Interviewer: The target is the CinA C-terminal domain-containing protein from the canis group.

Target sequence: MMIKNEVLEKAKICVTGLIDNNLKVIITESCTAGLMSFVISCIPGASKVLSCSFVVYSNYAKSKILGINMDMIDKYGAVSPEVSLLMATCALKASEADISISITGFAGPSNNICEKVGLVYIGYAISELESEYKKCYFQNMNRYEIQMSSVDFALDFLLYKIRQLK

Starting binder sequence: VSEEEEDRQLRAVSEFVKLLEKKYGVKLFAPVVEEDGALYVEIKPTDPDVPVDFSELGGEPVLSVEPDGSLNLRAENVADLRRRVFGQ

Predicted complex (target, then binder):
């Protein structure tokens, strides 16, 4: 088991908070490949709050499944504020969820000098008009550490947002 | 913050973390988060079961030292902290 106990405890707090507030979350993942959804699914009661999860691992999938305009992906790149927000807002719109979280980043390794390994954007949305992103750098970490750190931060961000809704 | 300045700050963080890992004999994470155009770094042990005490590093320019072993500061101030801690 490669999932840290502290991450599972954060997930438990998030699930509890979502249940207590009668909220559902949708999660859209690229570089984390379903890891956030899996972590949440480990918590008893997750079926009450986890609406849907998209794994849009390729640019084509982001466009085809979420309806994100390929011109936007080409212009800004898949790892960008713009695409992280579009992943969150498009997924929210396609679902019954109240809160949307997206994760896109470079988990590495990479031979492409333009790809900053460890750069990750976490998107948040509760409507088209209320969305926000966080820009993170997870330096000096291997691929799994970047993926898990992304999930850990996304859980912190989600929990912070749940508490603001009270 | 320009891309060049951001890169300088990220390199300073990476270098400082390596020095701290050597000094304390532990592996450290140093996630950096952008907030209001500034970069903030949280330096903490990769293994939460391996204790580290950064309390001796407190004071300017450090924003906080948490009981969980997290050392928090603006990335732009890492060079100053490095100078305070290591003299270089």
């Amino acid at each position: 088991m490669m999932i840290k106990n502290e991450v599972l405890e954060k997930a438990k707090i998030c699930v509890t908070g979502l249940i207590d507030n009668n909220l559902k979350v949708i999660i859209t993942e690229s570089c984390t490949a379903g890891l956030m959804s899996f972590v949440i699914s480990c918590i008893p009661g997750a079926s009450k709050v986890l609406s849907c999860s998209f794994v849009v691992y390729s640019n084509y999938a982001k466009s085809k499944i979420l309806g994100i305009n390929m011109d936007m992906i080409d212009k800004y790149g898949a790892v960008s504020p713009e695409v992280s927000l579009l992943m969150a807002t498009c997924a929210l719109k396609a679902s019954e969820a109240d809160i949307s979280i997206s994760i896109t980043g470079f988990a590495g390794p990479s031979n492409n000098i333009c790809e900053k390994v460890g750069l990750v954007y976490i998107g948040y949305a509760i409507s088209e008009l209320e969305s926000e992103y966080k820009k993170c750098y997870f330096q000096n970490m291997n691929r799994y550490e970047i993926q898990m750190s992304s999930v850990d931060f996304a859980l912190d961000f989600l929990l912070y947002k749940i508490r603001q809704l009270k | 913050v320009s891309e060049e300045e951001e890169d300088r700050q990220l390199r300073a963080v990476s270098e400082f973390v390596k020095l701290l890992e050597k000094k304390y004999g532990v592996k450290l994470f140093a996630p950096v988060v952008e907030e209001d155009g500034a970069l903030y770094v949280e330096i903490k042990p990769t293994d939460p079961d391996v204790p580290v005490d950064f309390s001796e590093l407190g004071g300017e320019p450090v924003l906080s030292v948490e009981p969980d072993g997290s050392l928090n500061l603006r990335a732009e101030n890492v060079a100053d902290l490095r100078r305070r801690v290591f003299g270089q």

Designer: Every structure and binding outcome here is computed rather than measured.

Interviewer: The first design is D7E/V33F. Binder D7 forms a salt bridge with target K116, and binder V33 rests against target F153. What happens?

Designer: Predicted affinity falls, so the starting sequence remains the template, the design we build on. E7 keeps the salt bridge and F33 touches target C136 and F153, but binder T46 loses its backbone hydrogen bond to target K4. The larger ring may shift the binder, though neither swap is tested alone.

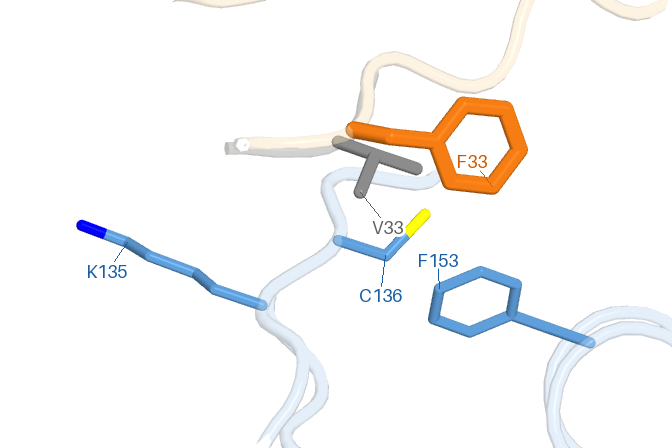
V33F near target K135, C136 and F153, with the old side chain gray, the new one orange and target residues blue. In every panel, a dashed line is a polar contact in that particular model; the text goes by what most predictions agree on, which may be fewer bonds.

Interviewer: Next is A30S/V32L, in the binder's first strand. A30 grazes target Y137 and M141, while V32 makes a backbone-to-backbone hydrogen bond with Y137.

Designer: Predicted binding is greatly reduced, and no reliable bound arrangement emerges. The pairing between binder and target strands may be disturbed, by either swap or both.

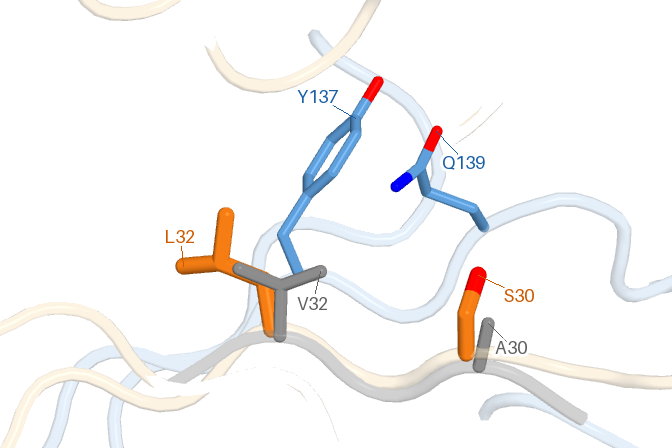
A30S/V32L with target Y137 and Q139.

Interviewer: What about V32W alone, at that same backbone link to target Y137?

Designer: Predicted affinity falls sharply, and the binder cannot be placed with confidence. Tryptophan has the same backbone bonding groups, so I suspect its bulky side chain fits poorly here.

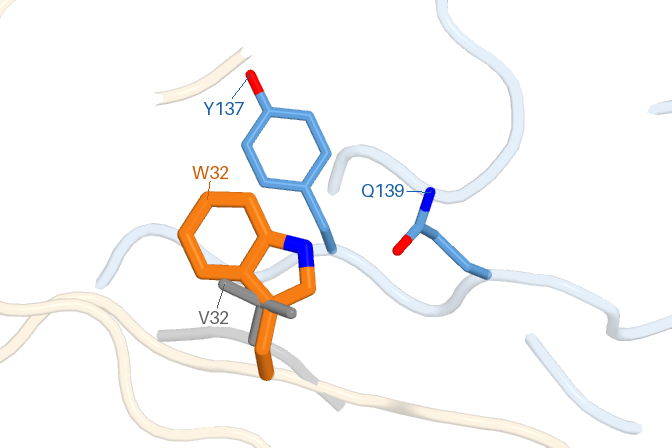
V32W beside target Y137 and Q139.

Interviewer: Then L10Q/K27R. L10, in the binder's first helix, lies against target Y137 and Q139, with a backbone hydrogen bond to the latter. Binder loop residue K27 has no steady partner.

Designer: There is a large drop in predicted affinity, with no dependable model of the complex. Polar glutamine may be a poor substitute for leucine against the tyrosine ring, but K27R could contribute.

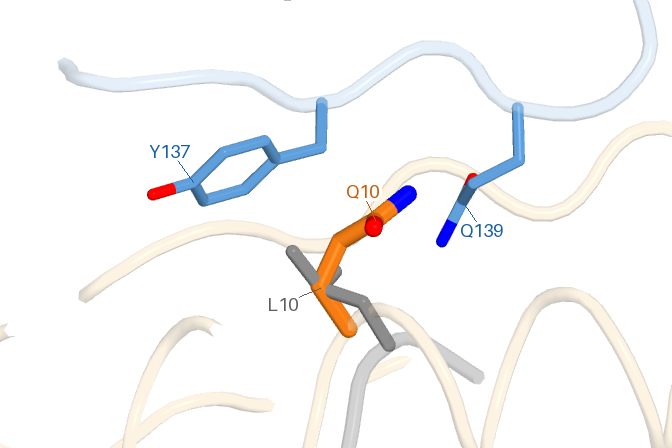
L10Q with target Y137 and Q139.

Interviewer: How does V32Y fare, replacing the valine paired with target Y137?

Designer: Predicted binding is again much reduced, and the binder's position is uncertain. Valine is compact and favors strands, which may explain why an aromatic ring cannot stand in for it.

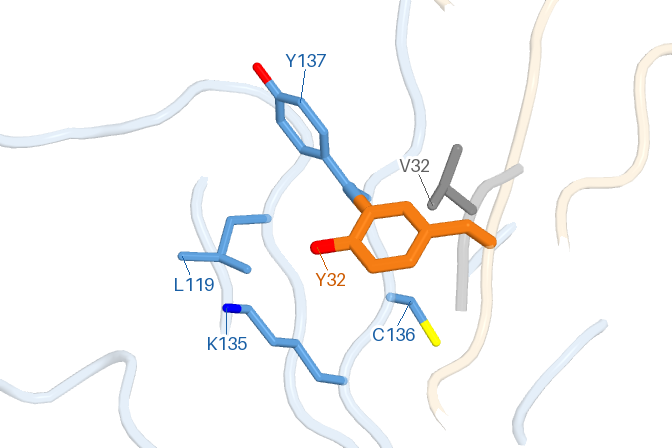
V32Y among target L119, K135, C136 and Y137.

Interviewer: V13L changes a residue in the binder's first helix that only brushes target Q139. What follows?

Designer: Predicted affinity rises, and this becomes the template. L13 now sits against Q139. Target N140 gains contact with binder V17 and hydrogen bonds from binder K18 and E21, while losing one from S14. Leucine's longer reach probably helps settle the helix along this patch.

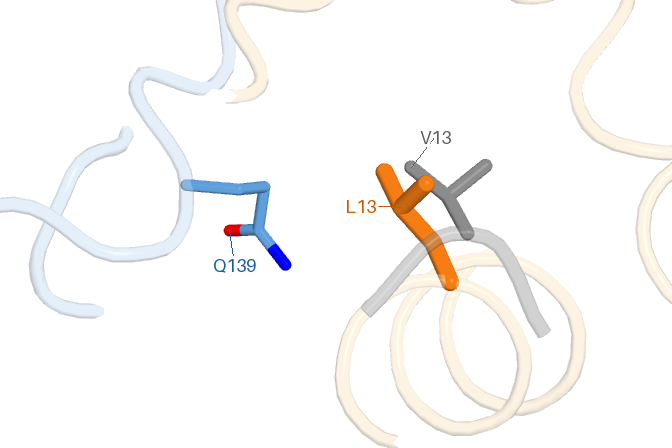
V13L next to target Q139.

Interviewer: On that template comes E6Q/V32W. Binder E6 forms a salt bridge with target K135, and both E6 and V32 touch and hydrogen-bond to target Y137.

Designer: Predicted affinity falls steeply, leaving no trustworthy placement. Glutamine removes the charge behind the salt bridge, but V32W is damaging alone in the starting design, so the cost of E6Q is unclear.

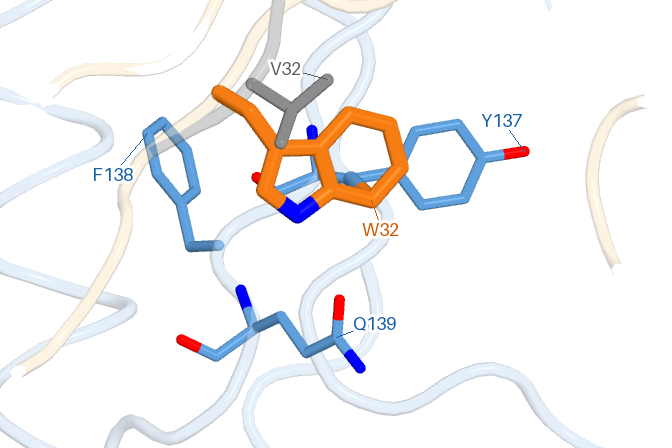
V32W with target Y137, F138 and Q139.

Interviewer: And L10P/E21I? Binder L10 leans on target Y137 and Q139, and binder E21 hydrogen-bonds to target N140.

Designer: Predicted binding is heavily reduced, with no convincing complex. Proline tends to break helices, and isoleucine's side chain cannot hydrogen-bond, so either could be responsible.

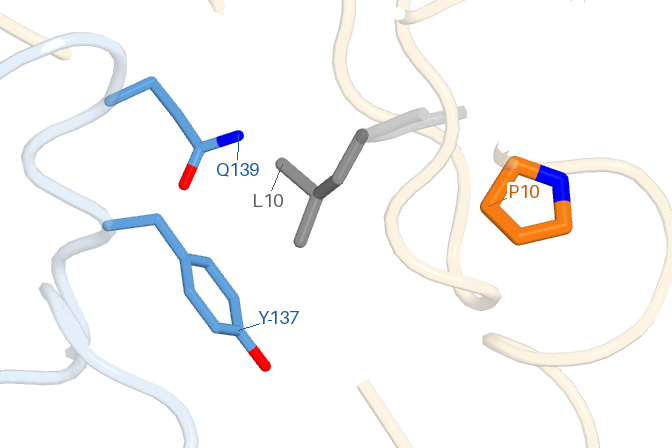
L10P overlaid on the earlier design's pose, with target Y137 and Q139.

Interviewer: V33I adds one carbon to the binder side chain touching target F153. What does that do?

Designer: Predicted affinity falls a long way, and the binder has no reliable position. The contacts don't explain it. Size alone seems insufficient, since the design carrying the larger F33 still docks.

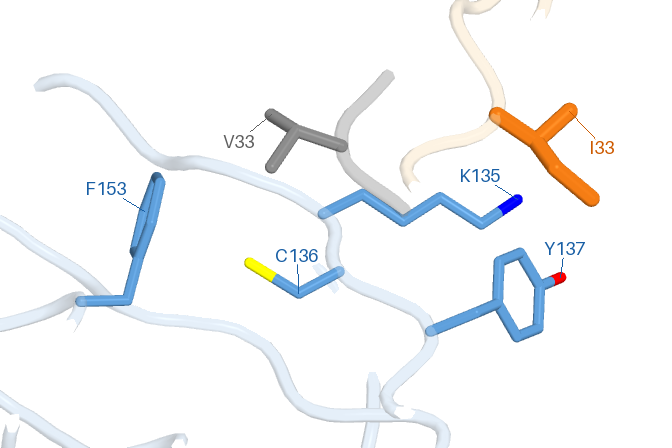
V33I overlaid on the earlier design's pose, with target K135, C136, Y137 and F153.

Interviewer: And V32I, where the binder's valine both pairs with and rests against target Y137?

Designer: Predicted binding is greatly reduced. I32 keeps both interactions, but binder L13 loses target Q139, and binder V17 and K18 lose target N140. Even a little extra bulk may displace the helix, which fits the poor showing of every larger residue tried here.

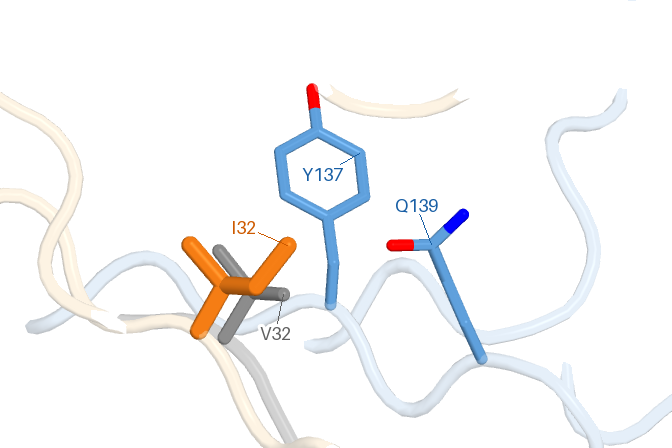
V32I beside target Y137 and Q139.

Interviewer: Next is P31T/T46A. Binder strand residue P31 touches target F138 and M141, while T46, in a binder loop, has a backbone hydrogen bond to target K4.

Designer: Predicted binding is improved, and both swaps join V13L in the template. T31 touches F138, A46 keeps the backbone bond, and binder P48 now meets K4. Binder L10 and L13 lose their packing against target Q139, however, and binder K18 loses its bond to target N140. Threonine may suit a strand better than proline does, but the credit cannot be assigned to one swap.

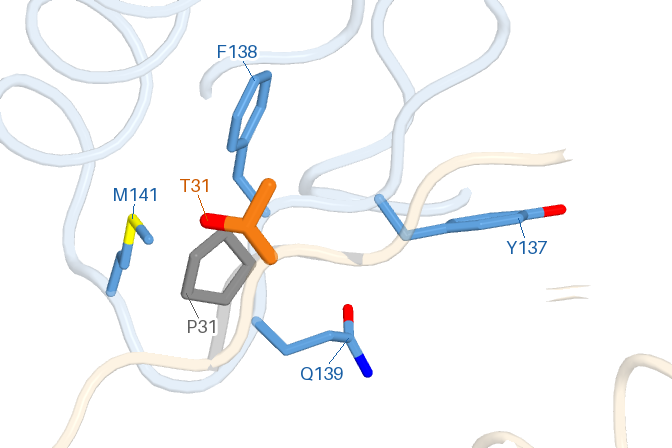
P31T with target Y137, F138, Q139 and M141.

Interviewer: What about A30L? In this template, binder A30 pairs backbone to backbone with target Q139.

Designer: Predicted affinity falls. L30 keeps that bond and adds packing against Q139, and binder K27 settles against target N140, but binder V17 loses its contact there. The longer side chain may gain local contact at the helix's expense.

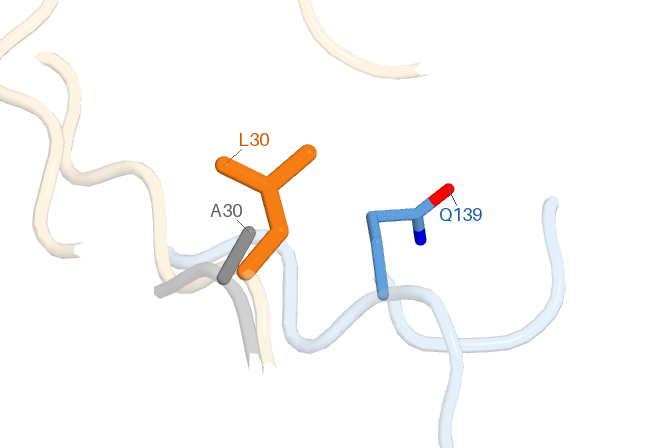
A30L next to target Q139.

Interviewer: P48H replaces the binder loop proline lying against target K4 and E6. How does it compare?

Designer: Here predicted binding is reduced. H48 touches and hydrogen-bonds to target E6 but leaves K4, and binder V17 loses target N140. Proline's rigidity may hold the loop in a way that is worth more than the new bond.

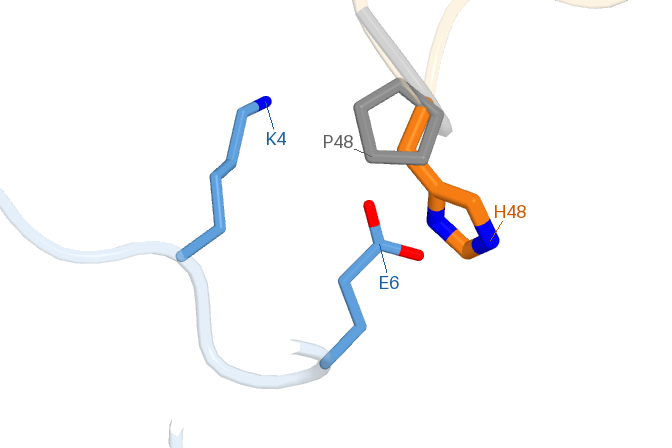
P48H with target K4 and E6.

Interviewer: Now A30K/A46L. These binder alanines make backbone hydrogen bonds to target Q139 and K4, respectively.

Designer: That brings a large fall in predicted affinity. Both bonds survive, K30 lies along Q139, and L46 reaches target E145. Yet binder V17 and P48 lose target N140 and K4, respectively. Added bulk at either position may push neighboring contacts apart.

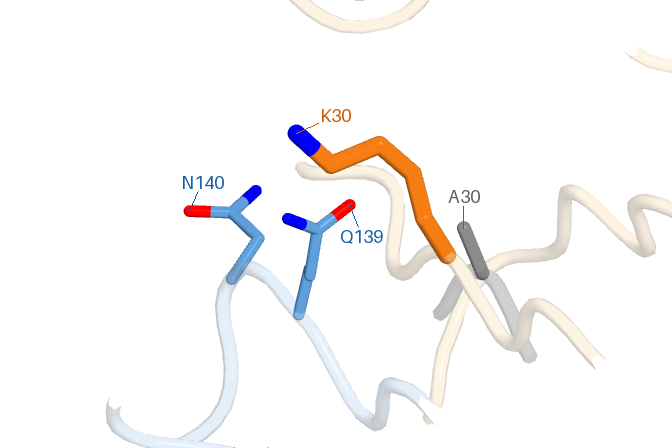
A30K beside target Q139 and N140.

Interviewer: What about E6D/L10P? Binder E6 forms salt bridges with target K116 and K135 and hydrogen-bonds to target Y137, which both E6 and L10 touch.

Designer: Predicted binding is sharply reduced. D6 keeps only the K135 bridge, and P10 merely skims target Q139, although binder E34 gains a bridge to K135. Aspartate's shorter reach and proline's strain on the helix are both plausible causes.

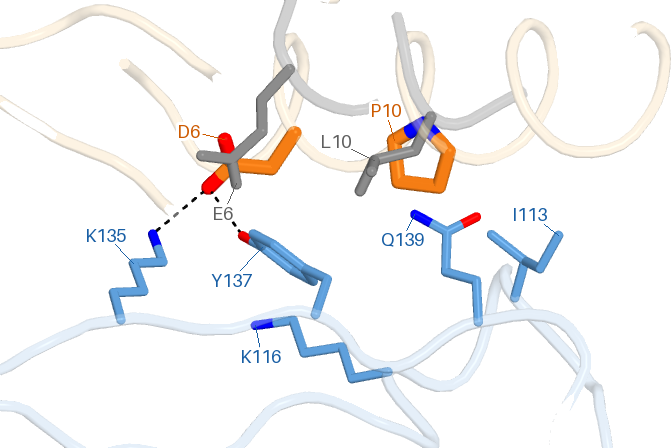
E6D/L10P among target I113, K116, K135, Y137 and Q139.

Interviewer: Which design ranks highest overall?

Designer: V13L/P31T/T46A, with a confidently modelled interface and predicted binding greatly improved over the start.

Its sequence: VSEEEEDRQLRALSEFVKLLEKKYGVKLFATVVEEDGALYVEIKPADPDVPVDFSELGGEPVLSVEPDGSLNLRAENVADLRRRVFGQ

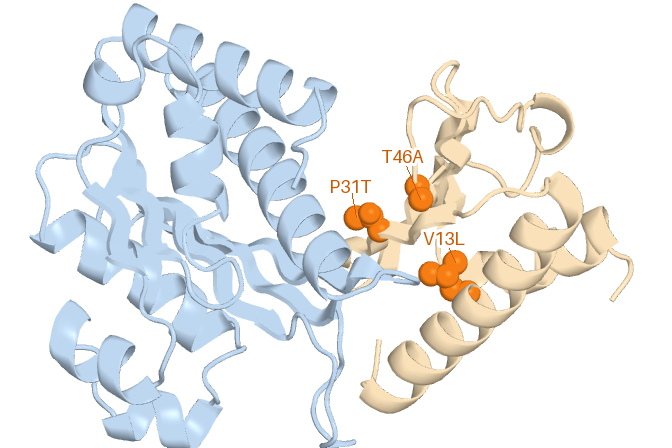
The whole final complex, with the target pale blue, the binder pale orange and side chains that differ from the start as orange spheres.

Interviewer: So what does this target want from a binder?

Designer: The predictions favor a binder strand whose A30, V32 and E34 pair through their backbones with target Q139, Y137 and K135. They prefer compact side chains along it: alanine at 30, valine at 32, and valine at 33 against target F153. Threonine at 31, against target F138, is favored in combination with alanine at 46. At the strand's ends, binder F29 covers target M141 and E145, and acidic E35 meets target K134.

On the binder helix, the favored design sets acidic E3, E6 and D7 against target K116, with E6 also reaching K135. It has leucine at 10 against target Y137, leucine at 13, and nonpolar V17 and hydrogen-bonding E21 at target N140. In the binder loop, proline is preferred at 48, beside target K4 and E6.

The predictions argue against larger residues at binder positions 30, 32 and 33, and against the designs placing proline or glutamine at 10. They also disfavor swaps that add a local contact while pulling V17 away from target N140.